Editing a nanobody against a YCII-related protein

Target, a YCII-related domain-containing protein from Alcanivoracaceae: MKYLCLVYIDEQRLAALPRQALDRLAADSAAYDSALQQRHCVLDARCLRSAQLATTVRPGHPDANVPLITDGPYADTSEQLSGYMLIEAGDLDQAIRIAAQIPAGALGCVEIRPLGP

Starting nanobody, numbered sequentially along the chain: QVQLQESGGGLVQAGGSLKLSCTASGLRDNVESMGWFRQIARKKREFVASIEISSGTTNYLDSVKGRFIISRDDAKNTLYLQMNSLKPEDTAVYYCAAEVLIFSGSFGFHPLYWGQGTQVTVSS

Predicted structure:
Amino acid sequence: MKYLCLVYIDEQRLAALPRQALDRLAADSAAYDSALQQRHCVLDARCLRSAQLATTVRPGHPDANVPLITDGPYADTSEQLSGYMLIEAGDLDQAIRIAAQIPAGALGCVEIRPLGP
Amino acid sequence: QVQLQESGGGLVQAGGSLKLSCTASGLRDNVESMGWFRQIARKKREFVASIEISSGTTNYLDSVKGRFIISRDDAKNTLYLQMNSLKPEDTAVYYCAAEVLIFSGSFGFHPLYWGQGTQVTVSS
């Protein structure tokens, strides 16, 4: 079954980390990325740039409206979408084990969504 | 430790110009972009302009296109925002920001660092 792992990070917490903690987080992330590549369970994955660089578009009605375009992410929350990973897993328990080991997840959370047919 | 310091804000009449400066220290070699945001009281910070370090590509908020010019002086490690044809709705605290690439893999992260802000007030 395919699951989309959505990684949410508190960007203020990330930016506040001292240099040594940032370097350790980077090393742990690189090691886990390599481990997952060896398992061939990752179908697609990308990190996202800061949510502060996002643009939110609300499409208008075709007849009369222009779209509403606003700066920033859709949600006004401390934890913002910062990356995704599409995985193949046998079940949700396996997807949870994969998501729980994402090192940056400690700065926020990982939301697991099963893909639709 | 990344430190960003803005200067050049102040009071100006509508139609006037200001040039903002941002000096940076403690930046790593892997700065991905720099930019300007602004905040009107009780509102979210809004994007104003950015420059990608490697390509030089600039981006602007639609309402400032043609009036504001972002630029960078690598020798002085300084970011600028030339603000022309100023309007009262441009009144805000302007923040310098730098995006640093720490790790680019599948679980990469790009912390965005902020300055303290400089006030720009445009009177009608």
């Amino acid at each position: 079954m395919k699951y989309l792992c959505l990684v949410y990070i508190d960007e203020q917490r990330l930016a506040a980390l001292p240099r040594q903690a940032l370097d350790r987080l980077a090393a742990d992330s690189a090691a886990y990325d390599s481990a997952l590549q060896q398992r061939h369970c990752v179908l697609d994955a990308r990190c996202l740039r800061s949510a502060q660089l996002a643009t939110t578009v609300r499409p208008g009605h075709p007849d009369a409206n222009v779209p509403l375009i606003t700066d920033g992410p859709y949600a006004d929350t401390s934890e913002q979408l910062s990356g995704y990973m599409l995985i193949e897993a046998g079940d949700l328990d396996q997807a949870i084990r994969i998501a729980a080991q994402i090192p940056a997840g400690a700065l926020g959370c990982v939301e697991i969504r099963p893909l639709g047919p | 430790q990344v430190q960003l310091q803005e200067s050049g804000g102040g009071l100006v009449q509508a139609g006037g110009s200001l040039k903002l400066s941002c000096t940076a220290s403690g930046l790593r070699d892997n700065v991905e972009s720099m930019g300007w945001f602004r905040q009107i009281a009780r509102k979210k910070r809004e994007f104003v302009a950015s420059i990608e370090i490697s390509s030089g590509t600039t981006n602007y908020l639609d309402s400032v296109k043609g009036r504001f010019i972002i630029s960078r002086d690598d020798a002085k490690n300084t970011l600028y925002l030339q603000m022309n044809s100023l309007k009262p709705e441009d009144t805000a605290v302007y923040y310098c920001a730098a995006e640093v690439l720490i790790f680019s893999g599948s679980f990469g992260f790009h912390p965005l660092y902020w300055g303290q802000g400089t006030q720009v007030t445009v009177s009608s």

All structures and outcomes here are computed predictions, with no measured affinities behind them.

1. Do the nanobody edits Glu32 to Tyr, Phe107 to Arg and Leu112 to Lys improve, impair or maintain binding? Prediction: they likely impair it greatly, and the starting design remains the baseline. In CDR3, Phe107 normally rests against the target's Tyr32, Asp33, Leu36, Met85 and Ile102, and Leu112 against its Ser50 and Gln52. Glu32, in CDR1, only grazes the target's Arg49. The variant has no reliable pose, perhaps because charges replace hydrophobic side chains.

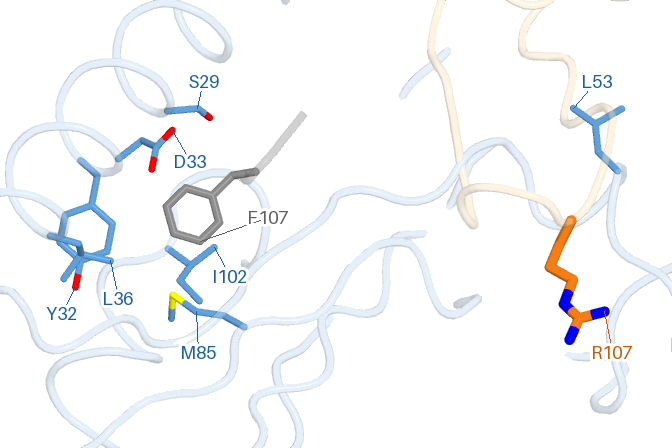
Phe107 to Arg, overlaid on the earlier pose near target Tyr32, Leu36 and Met85, with the old side chain gray, the new one orange and target residues blue. Only one of the repeated predictions is pictured each time, with dashes for its possible hydrogen bonds; the text goes by what most predictions agree on, which may be fewer bonds.

2. What is the expected effect of Glu99 to Tyr and Tyr113 to Pro, both in CDR3? Prediction: binding is likely much impaired relative to the baseline. Tyrosine cannot keep Glu99's salt bridge to target Arg49, and proline restricts the backbone where Tyr113 meets target Ala15. Either could matter, but no dependable pose emerges.

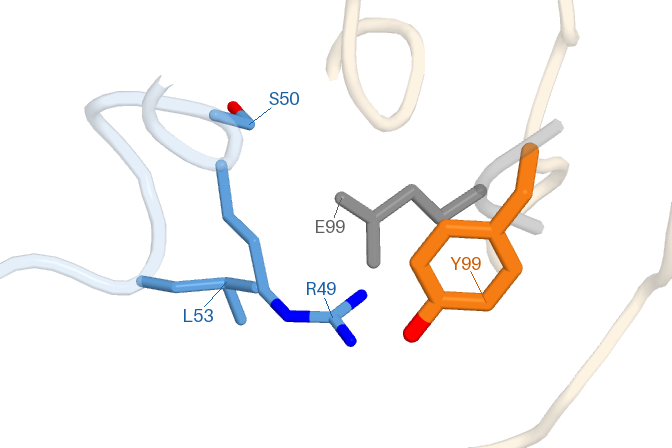
Glu99 to Tyr beside target Arg49, Ser50 and Leu53.

3. How does a variant with Gly108 to Leu and Leu112 to Tyr compare with the baseline in affinity? Prediction: it falls far short. Leu108 presses on target Cys47, which glycine only brushed, and Tyr112 adds target Leu53 to Ser50 and Gln52. These gains do not explain the drop, though CDR3 may need glycine's backbone freedom.

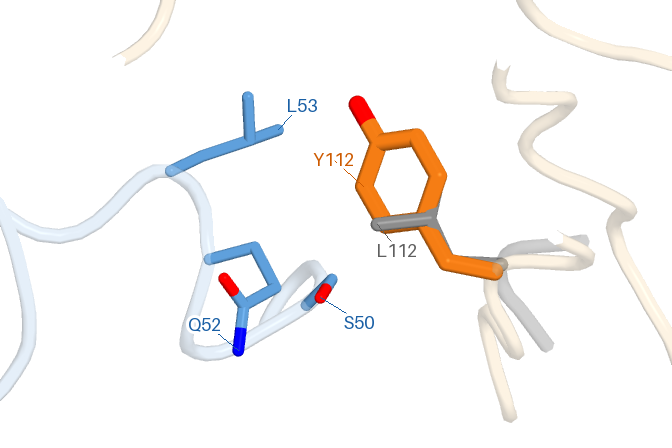
Leu112 to Tyr beside target Ser50, Gln52 and Leu53.

4. Do Glu52 to Trp, Ile102 to Gln and Phe103 to Lys strengthen, weaken or preserve binding? Prediction: they likely preserve it, and the baseline stays. In CDR2, Trp52 trades a salt bridge with target Arg49 for packing. In CDR3, Lys103 gives up most of phenylalanine's contact with target Ala26, Ser29 and Ala30. Possibly in compensation, Gln102 settles against target Leu22 and Ala26, and the nanobody's Ser104 hydrogen-bonds to that helix's backbone.

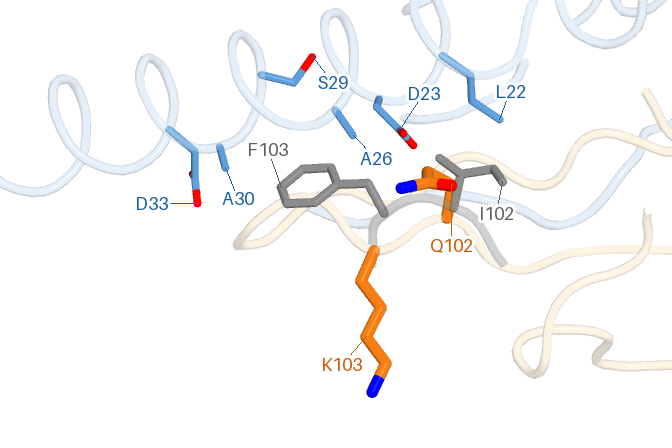
Phe103 to Lys and Ile102 to Gln near target Leu22, Ala26 and Ala30.

5. What outcome is expected from Leu112 to Asn? Prediction: binding is likely far weaker than the baseline's. This edit alone leaves no trustworthy pose. Although its target partners Ser50 and Gln52 are polar, leucine's branched, nonpolar shape seems to matter. The same loss could account for rounds 1 and 3.

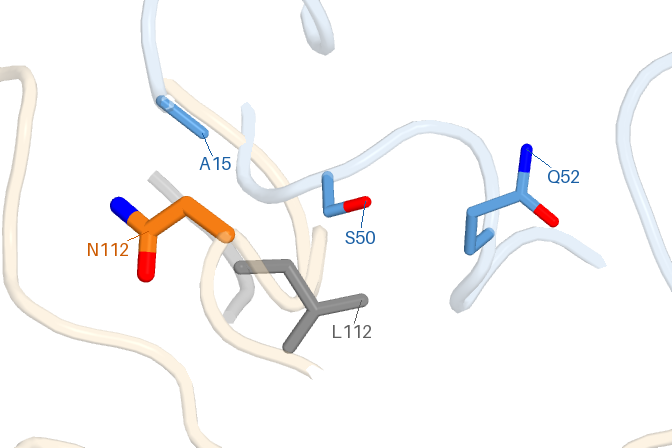
Leu112 to Asn, overlaid on the earlier pose near target Ser50 and Gln52.

6. How does the affinity of a variant with Arg28 to Leu and Phe107 to His compare? Prediction: it falls short of the baseline. In CDR1, Arg28 sits near the like-charged target Arg19 but forms a salt bridge with target Asp23, whereas Leu28 makes no lasting contact. His107 keeps only target Asp33, suggesting it is too polar for the hydrophobic patch that phenylalanine covers. Either edit may be responsible.

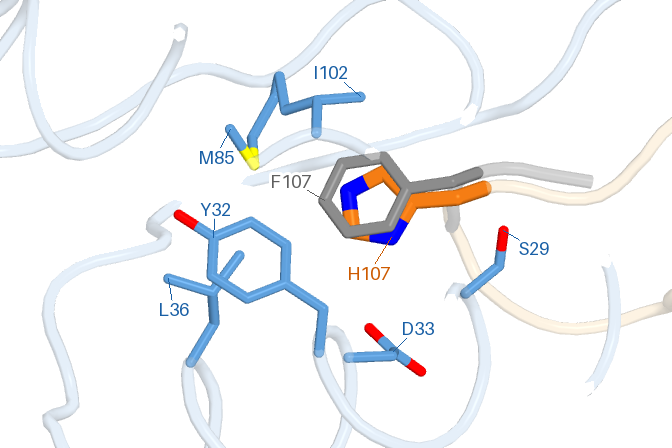
Phe107 to His near target Tyr32, Asp33, Leu36 and Met85.

7. Does Ser106 to Arg, in CDR3, improve, impair or maintain binding? Prediction: it likely improves it, and Arg106 enters the baseline. Serine hydrogen-bonds to target Asp33. Arginine forms a salt bridge there and stretches across target Gln37, Val42 and Ala45, so both charge and reach may help. The nanobody's Glu99 also gains a hydrogen bond to the backbone of target Ser50.

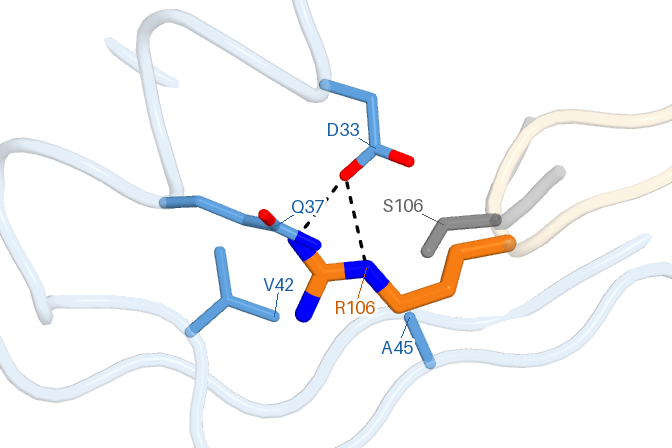
Ser106 to Arg beside target Asp33, Gln37, Val42 and Ala45.

8. What is the expected result of Arg28 to Tyr, Ser33 to Tyr and Glu52 to Asp? Prediction: binding is likely comparable, so the baseline is kept. Tyr28 sheds both the salt bridge and the repulsion, lying against target Arg19 and Leu22. In CDR1, where Ser33 now only skims target Arg49, Tyr33 reaches target Leu53. Asp52 keeps the salt bridge to Arg49. Gains and losses may cancel.

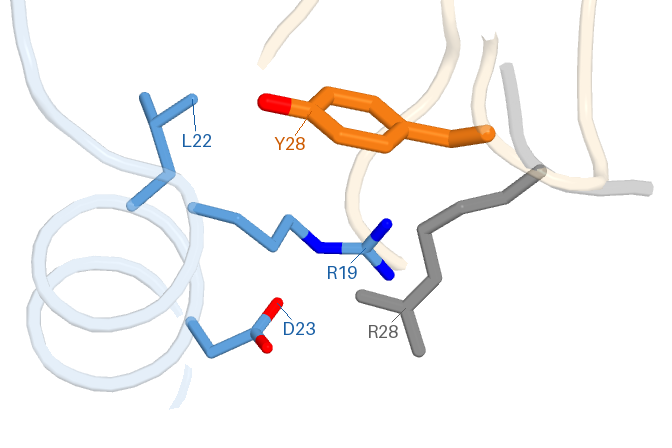
Arg28 to Tyr beside target Arg19, Leu22 and Asp23.

9. How does the Phe109 to Trp variant compare with the baseline in affinity? Prediction: it falls well short. This CDR3 phenylalanine nestles among target Leu14, Leu25 and Ala26. Tryptophan keeps Leu14 but exchanges the others for Ile9, and the nanobody's Glu99 loses its backbone bond to target Ser50. The larger ring probably fits this hydrophobic site poorly.

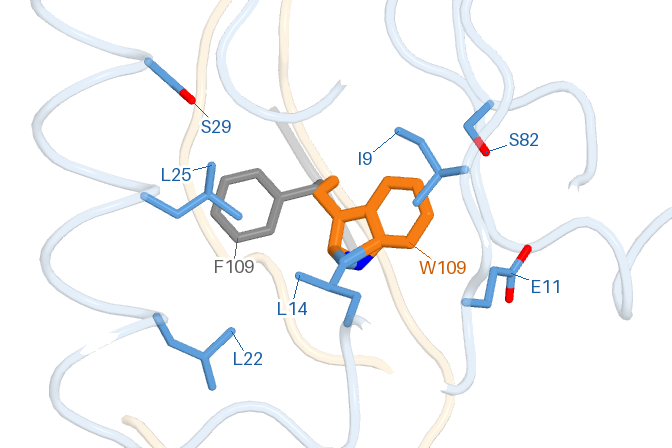
Phe109 to Trp near target Ile9, Leu14 and Leu25.

10. Do Arg106 to Asp, Phe109 to Met and Pro111 to Trp strengthen, weaken or preserve binding? Prediction: they likely weaken it sharply. Asp106 places a negative charge beside target Asp33 and loses Gln37 and Val42, a plausible cause. Met109 still touches target Leu14 and Leu25, while Trp111 spreads from Leu14 onto Glu11, Ala15 and Leu22. Their separate effects are unknown.

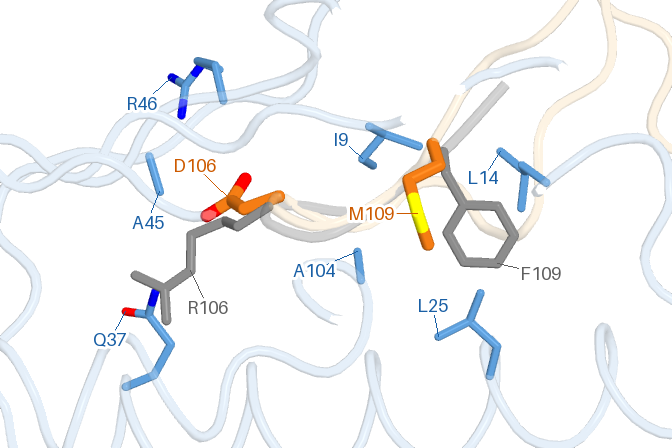
Arg106 to Asp and Phe109 to Met near target Gln37, Ala45, Leu14 and Leu25.

11. What outcome is expected from Ser33 to Asn and Arg106 to Leu? Prediction: binding is likely impaired relative to the baseline. Asn33, like serine, hardly meets target Arg49. Leu106 keeps target Val42 and Ala45 and makes a backbone hydrogen bond to Asp33, but forfeits the salt bridge and Gln37. The nanobody's Glu52 also loses its salt bridge to target Arg49. Leucine may be too short here.

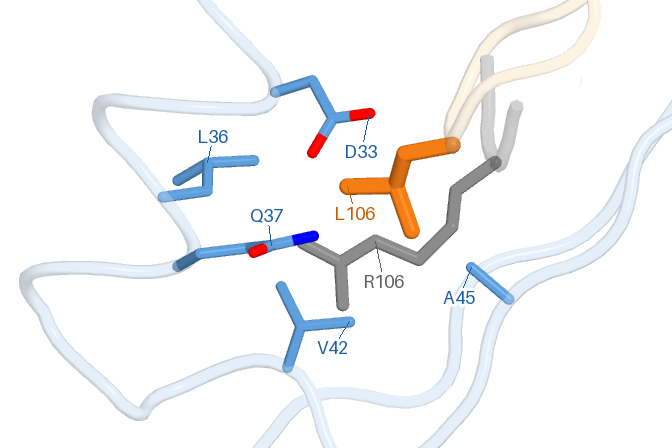
Arg106 to Leu beside target Asp33, Gln37, Val42 and Ala45.

12. How does the affinity of the Tyr113 to His variant compare? Prediction: it falls below the baseline. Both rings lie on target Ala15, so the direct contact does not explain the loss. The smaller, more polar ring may shift CDR3, since Phe109 leaves target Ala26 for Ile9 and Ala104, and Glu99 loses its bond to target Ser50.

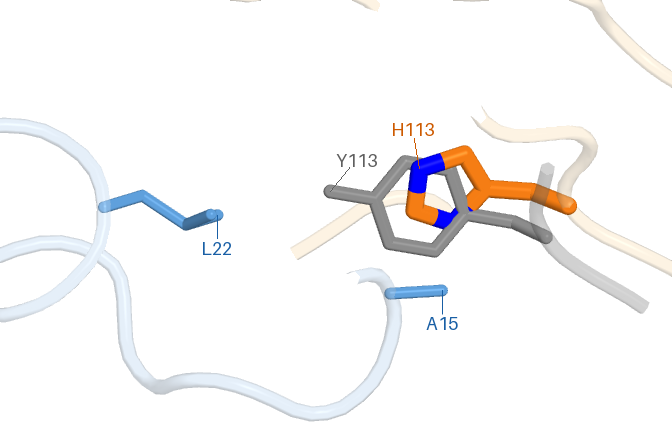
Tyr113 to His near target Ala15 and Leu22.

13. Do Phe103 to Ser, Leu112 to Asp and Tyr113 to Arg improve, impair or maintain binding? Prediction: they likely impair it severely. Polar or charged groups replace side chains that cover the target's Ala26 to Ala30 stretch, Ser50, Gln52 and Ala15, and no convincing pose results. Given round 5, losing Leu112 might be enough.

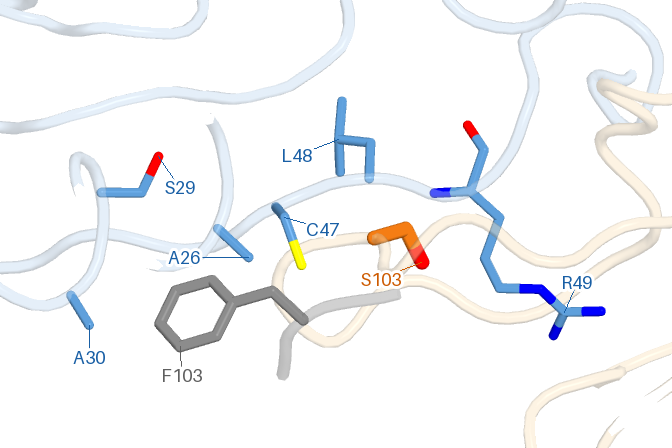
Phe103 to Ser, overlaid on the earlier pose near target Ala26, Ser29 and Ala30.

14. What is the expected effect of Arg106 to Trp and Phe107 to Leu? Prediction: binding is likely improved, and both edits join the baseline. Trp106 gives up the salt bridge but covers target Asp33, Leu36, Gln37, Val42 and Ala45. Leu107 exchanges target Leu36 and Met85 for Tyr32, and both new residues make backbone hydrogen bonds to target Asp33. Neither edit is tested alone, but the pair suggests that broad coverage can replace charge at 106.

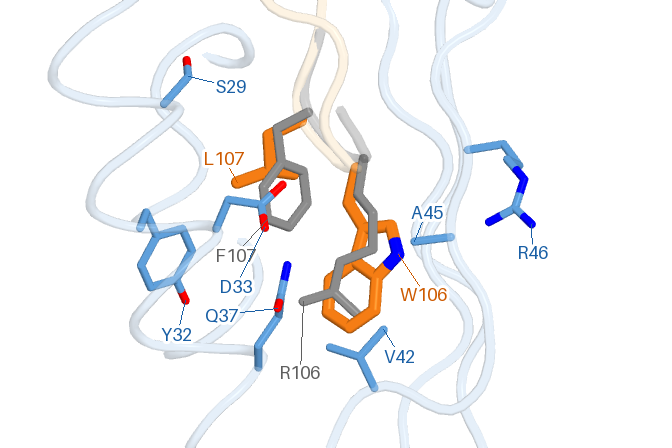
Arg106 to Trp and Phe107 to Leu near target Tyr32, Asp33, Gln37 and Val42.

15. How does a variant with Ser33 to Phe, His110 to Tyr and Pro111 to Val compare in affinity? Prediction: it outperforms the baseline and replaces it. Phe33 reaches target Leu53. In CDR3, Tyr110 adds target Leu48 to histidine's Cys47 and Arg49, and Val111 touches target Ala15 as well as Leu14. The added nonpolar contact may outweigh a lost salt bridge between the nanobody's Glu32 and target Arg49, though no single edit can be credited.

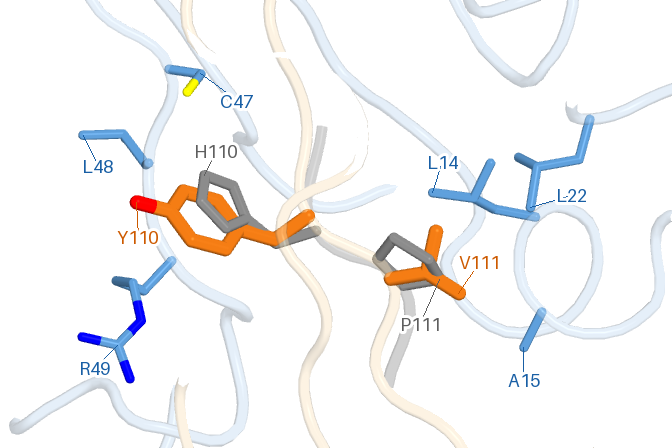
His110 to Tyr and Pro111 to Val near target Cys47, Leu48, Arg49, Leu14 and Ala15.

16. Does Phe33 to Ile strengthen, weaken or preserve binding? Prediction: it likely preserves it, and Phe33 stays. Isoleucine leans on target Arg49 instead of Leu53, and the nanobody's Glu32 takes over from Glu52 in pairing with that arginine. The aromatic ring appears dispensable.

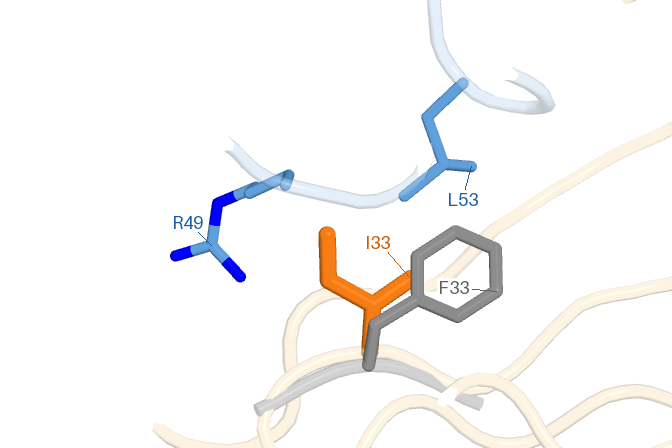
Phe33 to Ile near target Arg49 and Leu53.

17. What is the expected result of Arg28 to Glu, Gly105 to Arg and Gly108 to Asn? Prediction: binding is likely far below the baseline's. Glu28 switches its salt bridge from target Asp23 to Arg19. Where the glycines scarcely touch the target, Arg105 hydrogen-bonds to its Asp33 and Gln37, and Asn108 meets its Cys47. However, the nanobody's Ile102 and Phe103 lose contact with target Leu22, Ser29 and Ala30, so replacing the glycines may distort CDR3.

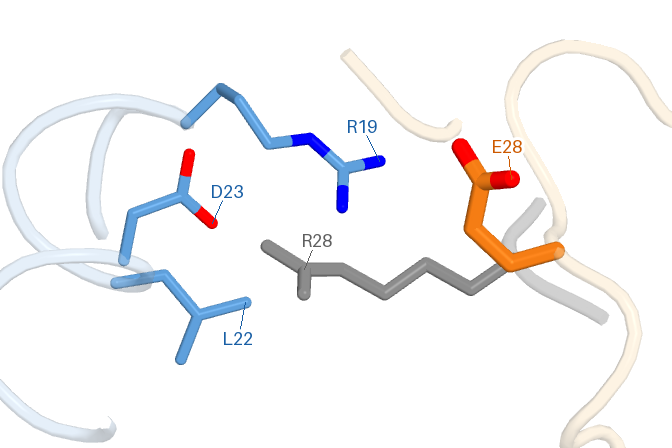
Arg28 to Glu beside target Arg19, Leu22 and Asp23.

18. How does a variant with Gly108 to Ile and Val111 to Ile compare in affinity? Prediction: it falls far short of the baseline. Ile108 still only brushes target Cys47, while Ile111 adds target Leu22. Elsewhere, the nanobody's Glu52 loses its salt bridge to target Arg49, and Glu99 loses its packing there and its bond to target Ser50. As in rounds 3 and 17, replacing Gly108 is a suspect, but it is never changed alone.

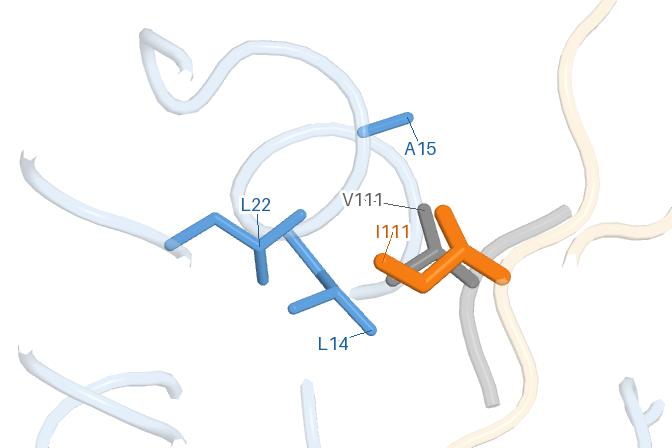
Val111 to Ile beside target Leu14, Ala15 and Leu22.

The best design comes from round 15 and is predicted, with a confident pose, to bind far better than the start. It carries Ser33 to Phe, Ser106 to Trp, Phe107 to Leu, His110 to Tyr and Pro111 to Val.

Final nanobody: QVQLQESGGGLVQAGGSLKLSCTASGLRDNVEFMGWFRQIARKKREFVASIEISSGTTNYLDSVKGRFIISRDDAKNTLYLQMNSLKPEDTAVYYCAAEVLIFSGWLGFYVLYWGQGTQVTVSS

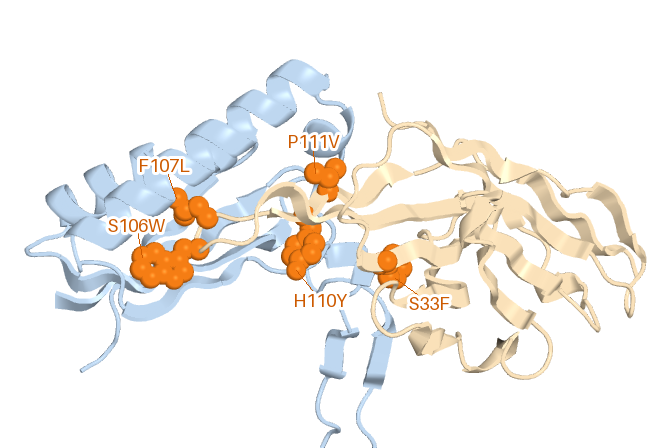
The final complex, with the target pale blue, the nanobody pale orange and side chains that differ from the start as orange spheres.

The predictions favor a nanobody that covers this target mainly with hydrophobic CDR3 side chains. Position 106 suits a large residue that reaches from target Asp33 to Gln37, Val42 and Ala45, such as tryptophan or arginine. Position 107 suits leucine or phenylalanine near target Tyr32 and Leu36, and 109 suits phenylalanine among target Leu14, Leu22, Leu25 and Ala26. Leu112 against target Ser50 and Gln52, and Tyr113 against target Ala15, are best kept. Tyr110, Val111 and a hydrophobic residue at 33 are favored as a group. Around target Arg49, the favored designs keep Glu99 and another acidic partner, while nanobody positions 28, 52, 102 and 103 appear more forgiving.

The predictions argue against asparagine at 112, tryptophan at 109 and histidine at 113. With less certainty, because these edits come in combinations, they also disfavor other replacements for Leu112, an acid at 106, a polar or charged residue at 107, and any side chain in place of Gly108.